# Edits to a minibinder against a resolvase

The target is a resolvase from Methylobacterium nonmethylotrophicum.

Target sequence: MAGKMKTGIDPFACKGRQTSIQVRRERARQHAAHVTPVINEVRAGGAMTLRAVADALNARGIPTARGRQWSATQVRRVMTWTA

Starting binder sequence: SELLELAGLAEDDVENLVESVEEGMSEEEVVEIALDVREDKGLPDGSEAEQRARFRRFFAAVKAQLAAQ

The two are predicted to dock like this:
């Protein structure tokens, strides 16, 4: 579980939560846009499955938006954001 | 652990699906991602309808856990 538990005791916390979701979506889309060319490159090099793409990104040392390792799910999520 | 059993995916994949829900992806988007990941791993069992229902339950469970926080 993420250790970033909310401490929102302010009535604006719900409003700020809305804004926070929009910020997270935009950051995810920006990161996806930066990673997509690399994904295309590794696919051209023979990585044909979501897992193979994830392994290639990890081998290159490219972190996800949250600084984690790539998984098949994260690769598929990037495709959702850039579609 | 319930989420892991529902998804039938590796722990890091499940964690990433939870992140998708946190980022506000719709149920249908999350379900489609999960189905594609299972197909990519060669793991589909049961009909597509059964798998979709399974991942809708997964999504609901994630939403419930996030709402409880």
């Amino acid at each position: 579980m993420a250790g970033k538990m909310k401490t929102g005791i302010d009535p604006f916390a719900c409003k700020g939560r809305q804004t926070s979701i929009q910020v997270r979506r935009e950051r995810a889309r920006q990161h996806a846009a930066h990673v997509t060319p690399v994904i295309n490159e590794v696919r051209a090099g023979g990585a044909m499955t979501l897992r193979a793409v994830a392994d290639a990104l990890n081998a290159r040392g490219i972190p996800t938006a949250r600084g984690r390792q790539w998984s098949a799910t994260q690769v598929r999520r990037v495709m959702t954001w850039t579609a | 652990s319930e989420l892991l059993e529902l998804a039938g995916l590796a722990e890091d994949d499940v964690e990433n699906l939870v992140e998708s829900v946190e980022e506000g992806m719709s149920e249908e988007e999350v379900v489609e991602i999960a189905l594609d990941v299972r197909e990519d791993k060669g793991l589909p069992d049961g009909s597509e309808a059964e798998q979709r229902a399974r991942f809708r339950r997964f999504f609901a469970a994630v939403k419930a856990q996030l709402a409880a926080q």

All structures and binding effects described here are computed predictions, not measurements.

1. Problem: Binder residue E23, in helix 1, forms salt bridges with target R66 and R77 and rests against W81. Evaluate the effect of E23S on predicted affinity. Solution: Predicted affinity decreases. The variant cannot be placed reliably on the target, so its contacts are unknown. Serine is short and uncharged, and probably cannot hold the arginines as a carboxylate does. The starting design is kept.

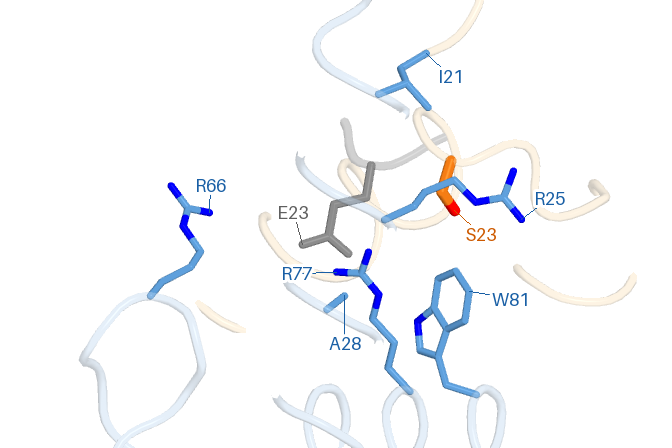
E23S is shown with the old side chain in gray, the new one in orange, and target I21, R25, A28, R66, R77 and W81 in blue. Dashes in these pictures mark polar contacts in a single prediction; a bond that most other predictions lack is treated as absent in the text.

2. Problem: Binder Q65, in helix 3, has no lasting contact with the target. Claim: the Q65S variant and the best design so far are predicted to bind about equally. True or false? Solution: True, about equally in the prediction. S65 also stays off the interface, which probably explains the tolerance. Elsewhere, binder K41 comes near the similarly charged target R51, at no evident cost. The edit is dropped.

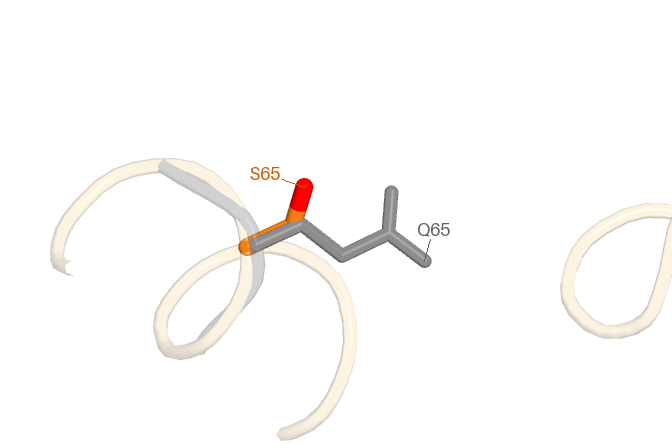
Q65S is shown with the old binder laid onto the new pose and no target residue close enough to draw.

3. Problem: In binder helix 1, E19 forms salt bridges with target R66, R68 and R77 and a hydrogen bond with Q74, while E23 meets target R66, R77 and W81. Does E19L with E23Y improve predicted binding? Solution: No, it makes predicted binding far worse. No dependable bound arrangement emerges. Removing both acids from an arginine cluster is the likely cause, though each edit's share is unknown. Neither is kept.

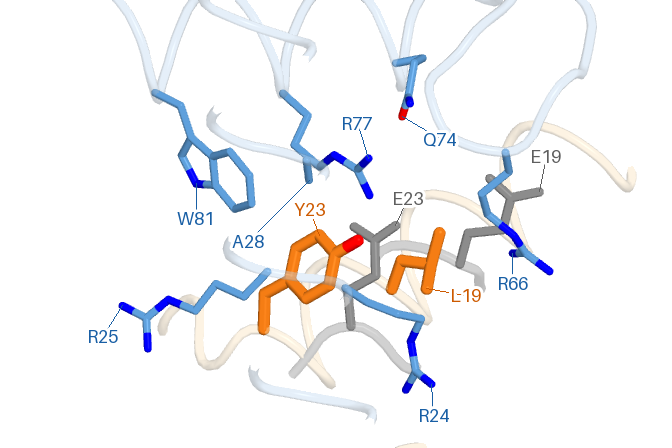
E19L and E23Y are shown with target R24, R25, A28, R66, Q74, R77 and W81.

4. Problem: Binder D12, in helix 1, grazes target S71, and binder I33, in helix 2, lies against target R76 and R77. Is D12P with I33R harmful or helpful to the modelled complex? Solution: Very harmful, and the binder's position becomes uncertain. Proline may disrupt helix 1, while R33 would bring positive charge up to the target's arginines. Either could account for the loss, and both are discarded.

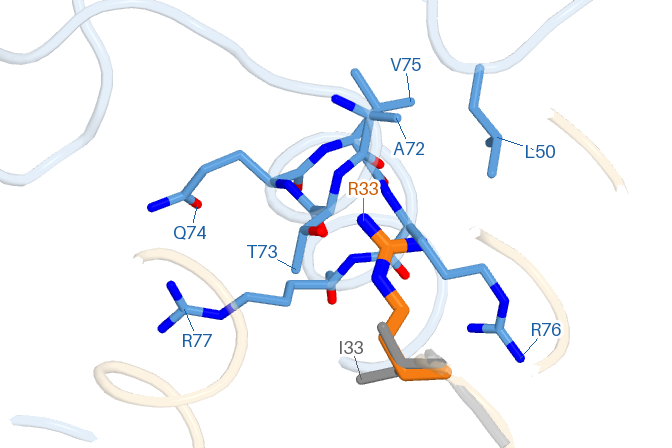
I33R is shown with the variant laid onto the earlier design's pose, beside target L50, A72, T73, Q74, V75, R76 and R77.

5. Problem: Binder D13, in helix 1, touches and hydrogen-bonds to target T73, while binder K41, in helix 2, has no consistent partner. Does the variant with D13E and K41L represent an improvement in predicted binding? Solution: Yes, a predicted improvement. E13 hydrogen-bonds to target S71 and T73, including the T73 backbone, and L41 brushes target R51 and A72. Glutamate's longer reach may help, as may removing a positive charge near R51, but the effects cannot be separated. Both edits are carried forward.

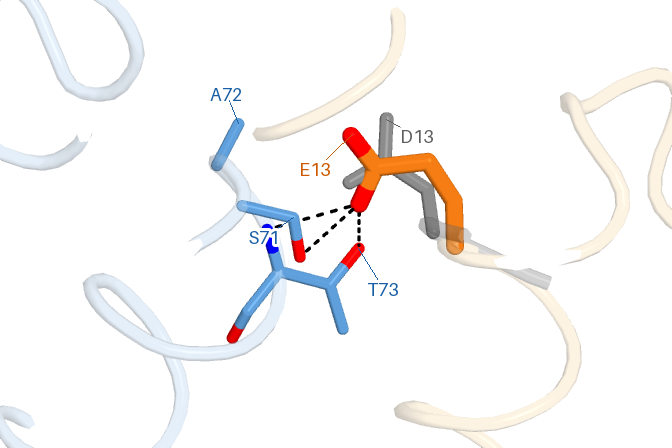
D13E is shown with target S71, A72 and T73.

6. Problem: Binder D40, in helix 2, sits against target T49 and L50 and hydrogen-bonds to the backbone of L50 and R51. Evaluate the effect of D40V on computed affinity. Solution: Computed affinity decreases, and the variant finds no well-defined placement. Aspartate probably caps the exposed backbone NH groups at the start of a target helix, which valine's side chain cannot do. D40 stays.

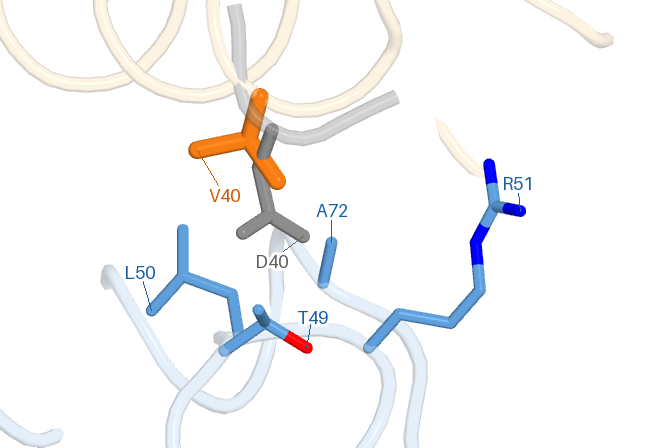
D40V is shown with target T49, L50, R51 and A72.

7. Problem: Binder E23 now pairs with target R77, leans on W81 and makes a backbone hydrogen bond with R25. Claim: the E23D variant and the best design so far are predicted to bind about equally. True or false? Solution: False; the variant is predicted to bind better. D23 forms salt bridges with target R66 and R77. Since serine fares worse here, shortness alone seems insufficient: aspartate keeps the charge and may position it better between the arginines. E23D is carried forward.

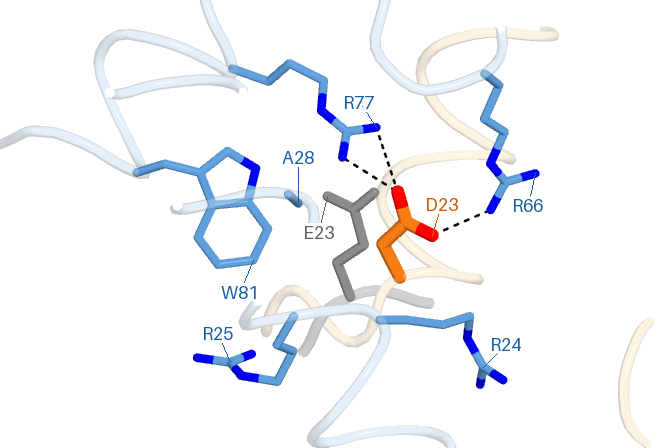
E23D is shown with target R24, R25, A28, R66, R77 and W81.

8. Problem: Binder E29, in helix 2, rests on target T80. Does E29D improve predicted binding? Solution: No, the prediction is roughly neutral. D29 still meets T80, although binder M25 loses its packing against target R77. With the same charge and partner, the shorter side chain apparently changes little. The edit is not adopted.

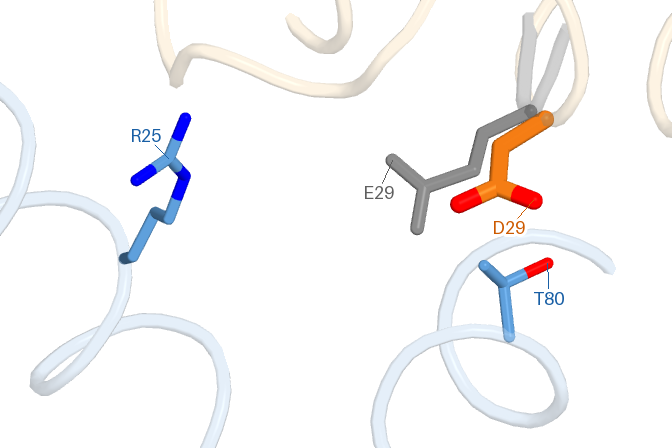
E29D is shown with target R25 and T80.

9. Problem: Binder E2 lies in a loop with no regular target contact, and binder E29 touches target T80. Is E2R with E29Q harmful or helpful to the modelled complex? Solution: Helpful. R2 remains off the interface, Q29 still touches T80, and binder L41 loses its contact with target R51. These contacts do not explain the gain, and neither edit can be credited alone. Both are carried forward.

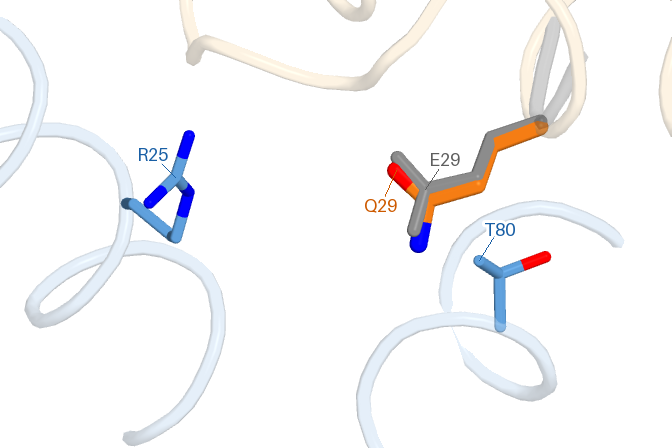
E29Q is shown with target R25 and T80.

10. Problem: In binder helix 2, I33 lies against target R76 and R77, and D36 both packs and forms a salt bridge with R76. Does the variant with I33L and D36E represent an improvement in predicted binding? Solution: No, a large predicted regression. Both positions keep their partners and L33 also reaches target T73, while binder E19 stops packing against target R77. So large a loss is not obvious from the contacts, but this patch may be sensitive to side-chain shape and length. Neither edit is kept.

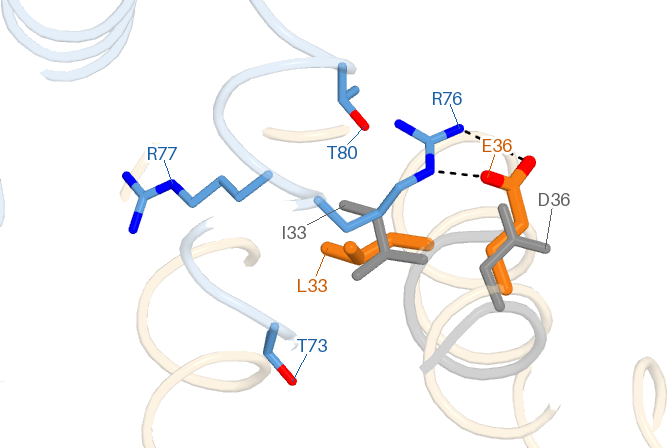
I33L and D36E are shown with target T73, R76, R77 and T80.

11. Problem: Binder Q29, in helix 2, contacts target T80. Evaluate the effect of Q29K on predicted affinity. Solution: Predicted affinity decreases sharply. K29 still contacts T80, and packing against target R77 passes from binder E19 to D23. Glutamate, aspartate and glutamine are all tolerated at position 29, so the likely trouble is lysine's positive charge near an arginine-rich surface. Q29 stays.

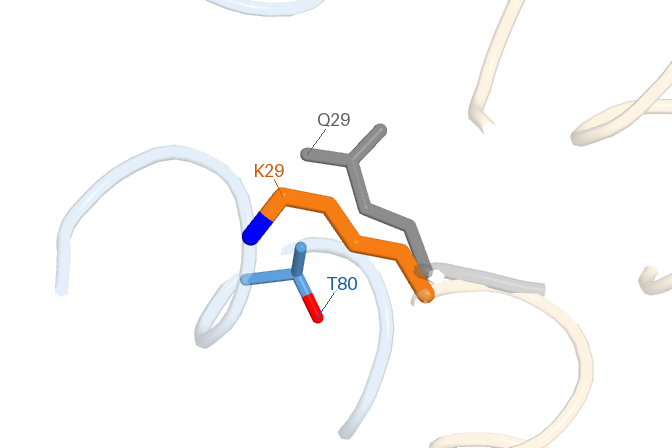
Q29K is shown with target T80.

12. Problem: In binder helix 1, E13 hydrogen-bonds to target S71 and T73 and to the backbone of A72 and T73. Binder E22 has a salt bridge with target R66 and a backbone hydrogen bond with R24. Claim: the variant with E13Y and E22R is predicted to bind about as well as the best design so far. True or false? Solution: False; it is predicted to bind far worse. Y13 only skims S71, A72 and T73, R22 lies against R24 with no bridge to R66, and binder E19 loses its hydrogen bond to target Q74. Lost polar bonds and the charge reversal may both contribute. Both edits are dropped.

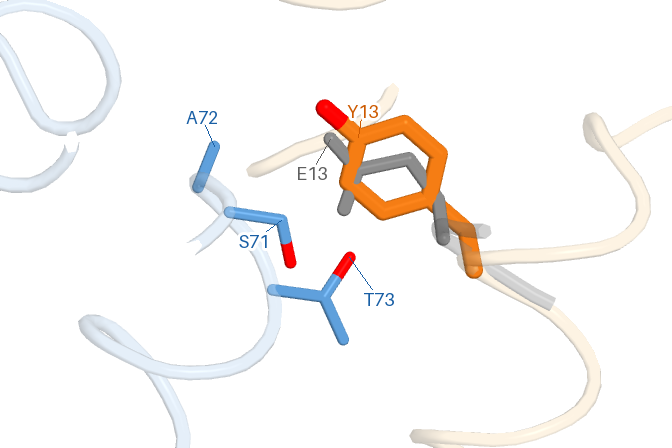
E13Y is shown with target S71, A72 and T73.

13. Problem: Binder N16, in helix 1, hydrogen-bonds to target S71 and Q74 and nestles against T73 and Q74. Does N16D improve predicted binding? Solution: Yes, predicted binding improves. D16 preserves those contacts and adds a salt bridge with target R68, although binder E13 gives up its hydrogen bond to S71. Aspartate has nearly the shape of asparagine, so it probably adds attraction without spoiling the fit. N16D is carried forward.

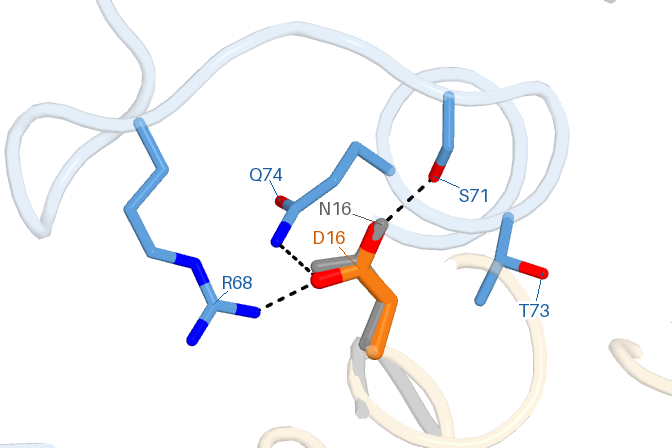
N16D is shown with target R68, S71, T73 and Q74.

14. Problem: Neither binder A10, in a loop, nor binder E27, in helix 2, keeps up a contact with the target. Is A10P with E27P harmful or helpful to the modelled complex? Solution: Neither; it is roughly neutral. The prolines gain no partners. Binder D23 picks up contact with target W81, and binder V37 loses contact with target R76. Proline is often tolerated in loops and near the start of a helix, which may apply here. The edits are not adopted.

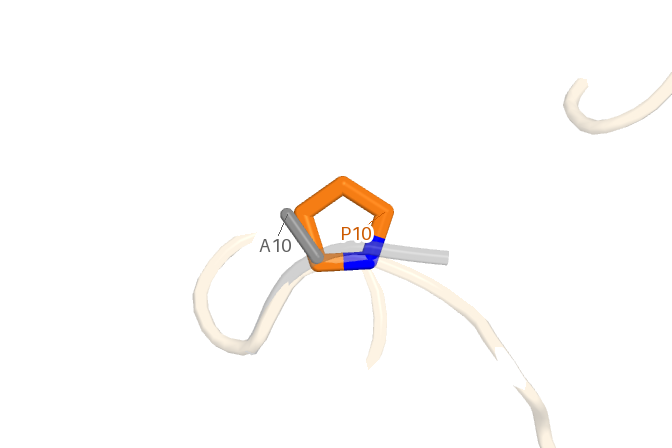
A10P is shown with no target residue near enough to draw.

15. Problem: Binder E19, in helix 1, pairs with target R66, R68 and R77 and hydrogen-bonds to Q74, while binder E32, in helix 2, just reaches target R76. Does the variant with E19A and E32A represent an improvement in predicted binding? Solution: No, a large predicted regression. A19 has only glancing contact with R66 and R77, as A32 does with R76. Losing the E19 network is the likelier cause, consistent with the variant containing E19L, though neither variant changes position 19 alone. Both glutamates stay.

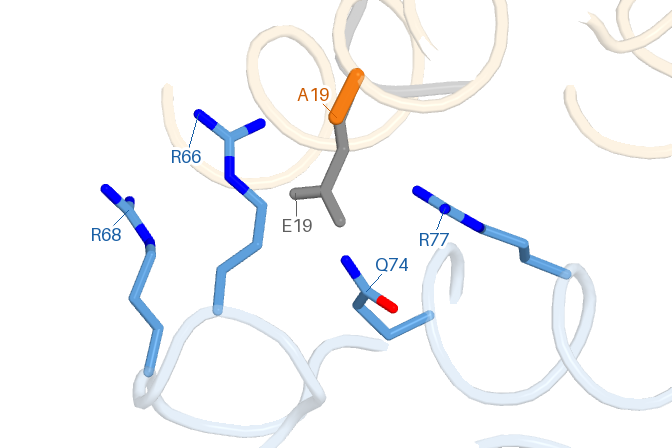
E19A is shown with target R66, R68, Q74 and R77.

16. Problem: Binder S20, in helix 1, hydrogen-bonds to target R77. Evaluate the effect of S20D on computed affinity. Solution: Computed affinity falls steeply. Yet D20 packs and forms a salt bridge with R77, and binder E15 gains a bridge to target R68, while binder V37 loses contact with target R76. The contacts do not account for the drop. One possibility is that another carboxylate among binder D16, E19 and D23 costs more in repulsion and lost hydration than it returns. S20 stays.

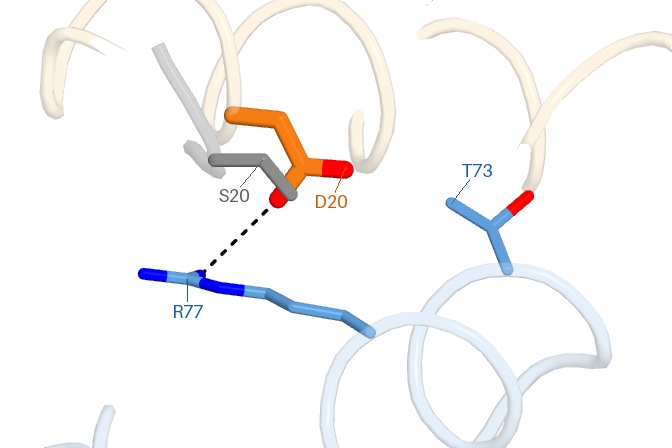
S20D is shown with target T73 and R77.

17. Problem: Binder loop residue A10 has no stable target partner. Claim: the variant with A10P alone and the best design so far are predicted to bind about equally. True or false? Solution: True, about equally in the prediction. P10 has no partner either. Binder V37 again loses contact with target R76, which suggests that this contact matters little. The edit is not kept.

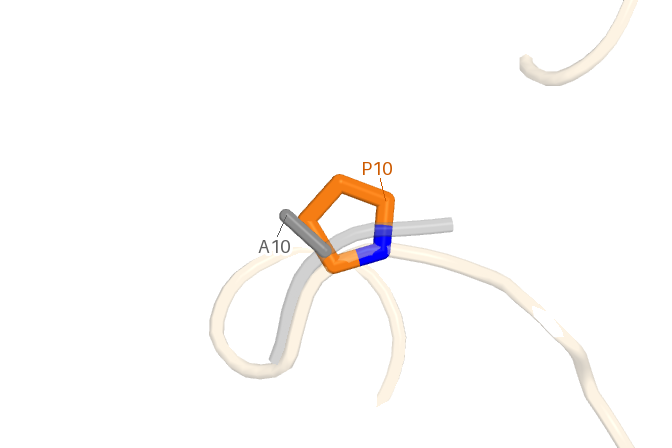
A10P is shown without target residues, as none is close enough.

18. Problem: Binder L4 sits in a loop and makes no sustained contact with the target. Does L4I improve predicted binding? Solution: No, the prediction is roughly neutral. I4 likewise stays off the interface, where exchanging similar hydrophobic side chains probably matters little. L4 stays.

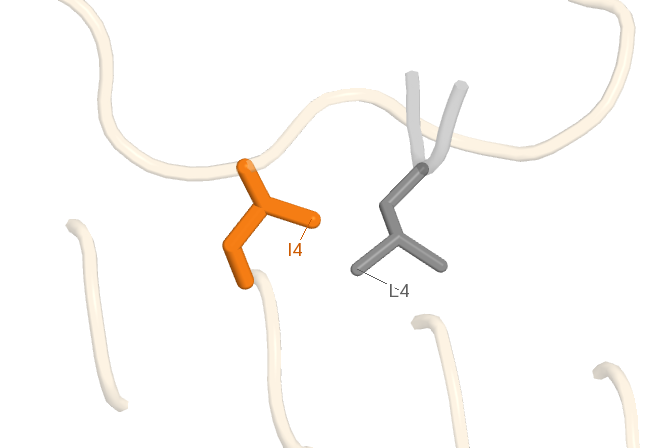
L4I is shown with the old binder laid onto the new pose and no target residue within drawing range.

The best design overall is variant 13, which carries E2R, D13E, N16D, E23D, E29Q and K41L. It is predicted to bind far better than the starting design, and its interface is modelled with confidence.

Final binder sequence: SRLLELAGLAEDEVEDLVESVEDGMSEEQVVEIALDVREDLGLPDGSEAEQRARFRRFFAAVKAQLAAQ

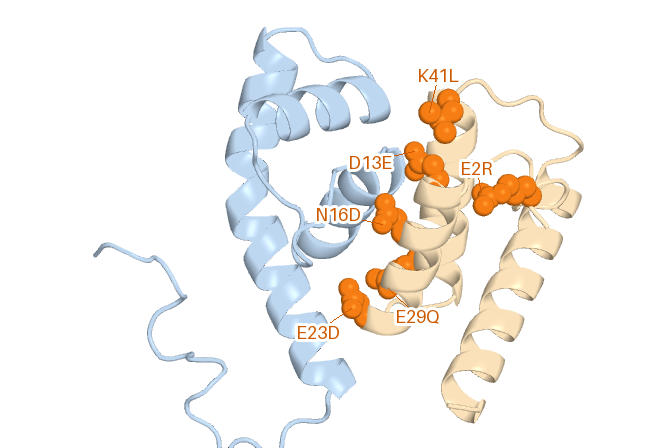
The whole final complex is shown with the target in pale blue, the binder in pale orange, and side chains that differ from the start as orange spheres.

Against this target, the predictions favor carefully placed acids along binder helix 1. D16 pairs with target R68, E19 with R66, R68 and R77, E22 with R66, and D23 with R24, R66 and R77. Single edits support aspartate at positions 16 and 23. Carboxylates also appear to suit the target's exposed backbone, which binder E13 meets at A72 and T73 and binder D40 at L50 and R51. E13 also pairs with target R51.

Around these acids, the favored design keeps a small, neutral S20 and hydrophobic packing from L17, M25, I33, V37 and L41, with D36 beside target R76 and a neutral Q29 against target T80. The predictions argue against removing the acid at binder position 23 or 40, or placing lysine at 29. Evidence from paired edits also warns against stripping the acids at 13, 19 and 22 or reshaping I33 and D36. Extra negative charge is not favored everywhere: aspartate at position 20 gains a salt bridge and is still predicted to bind far worse.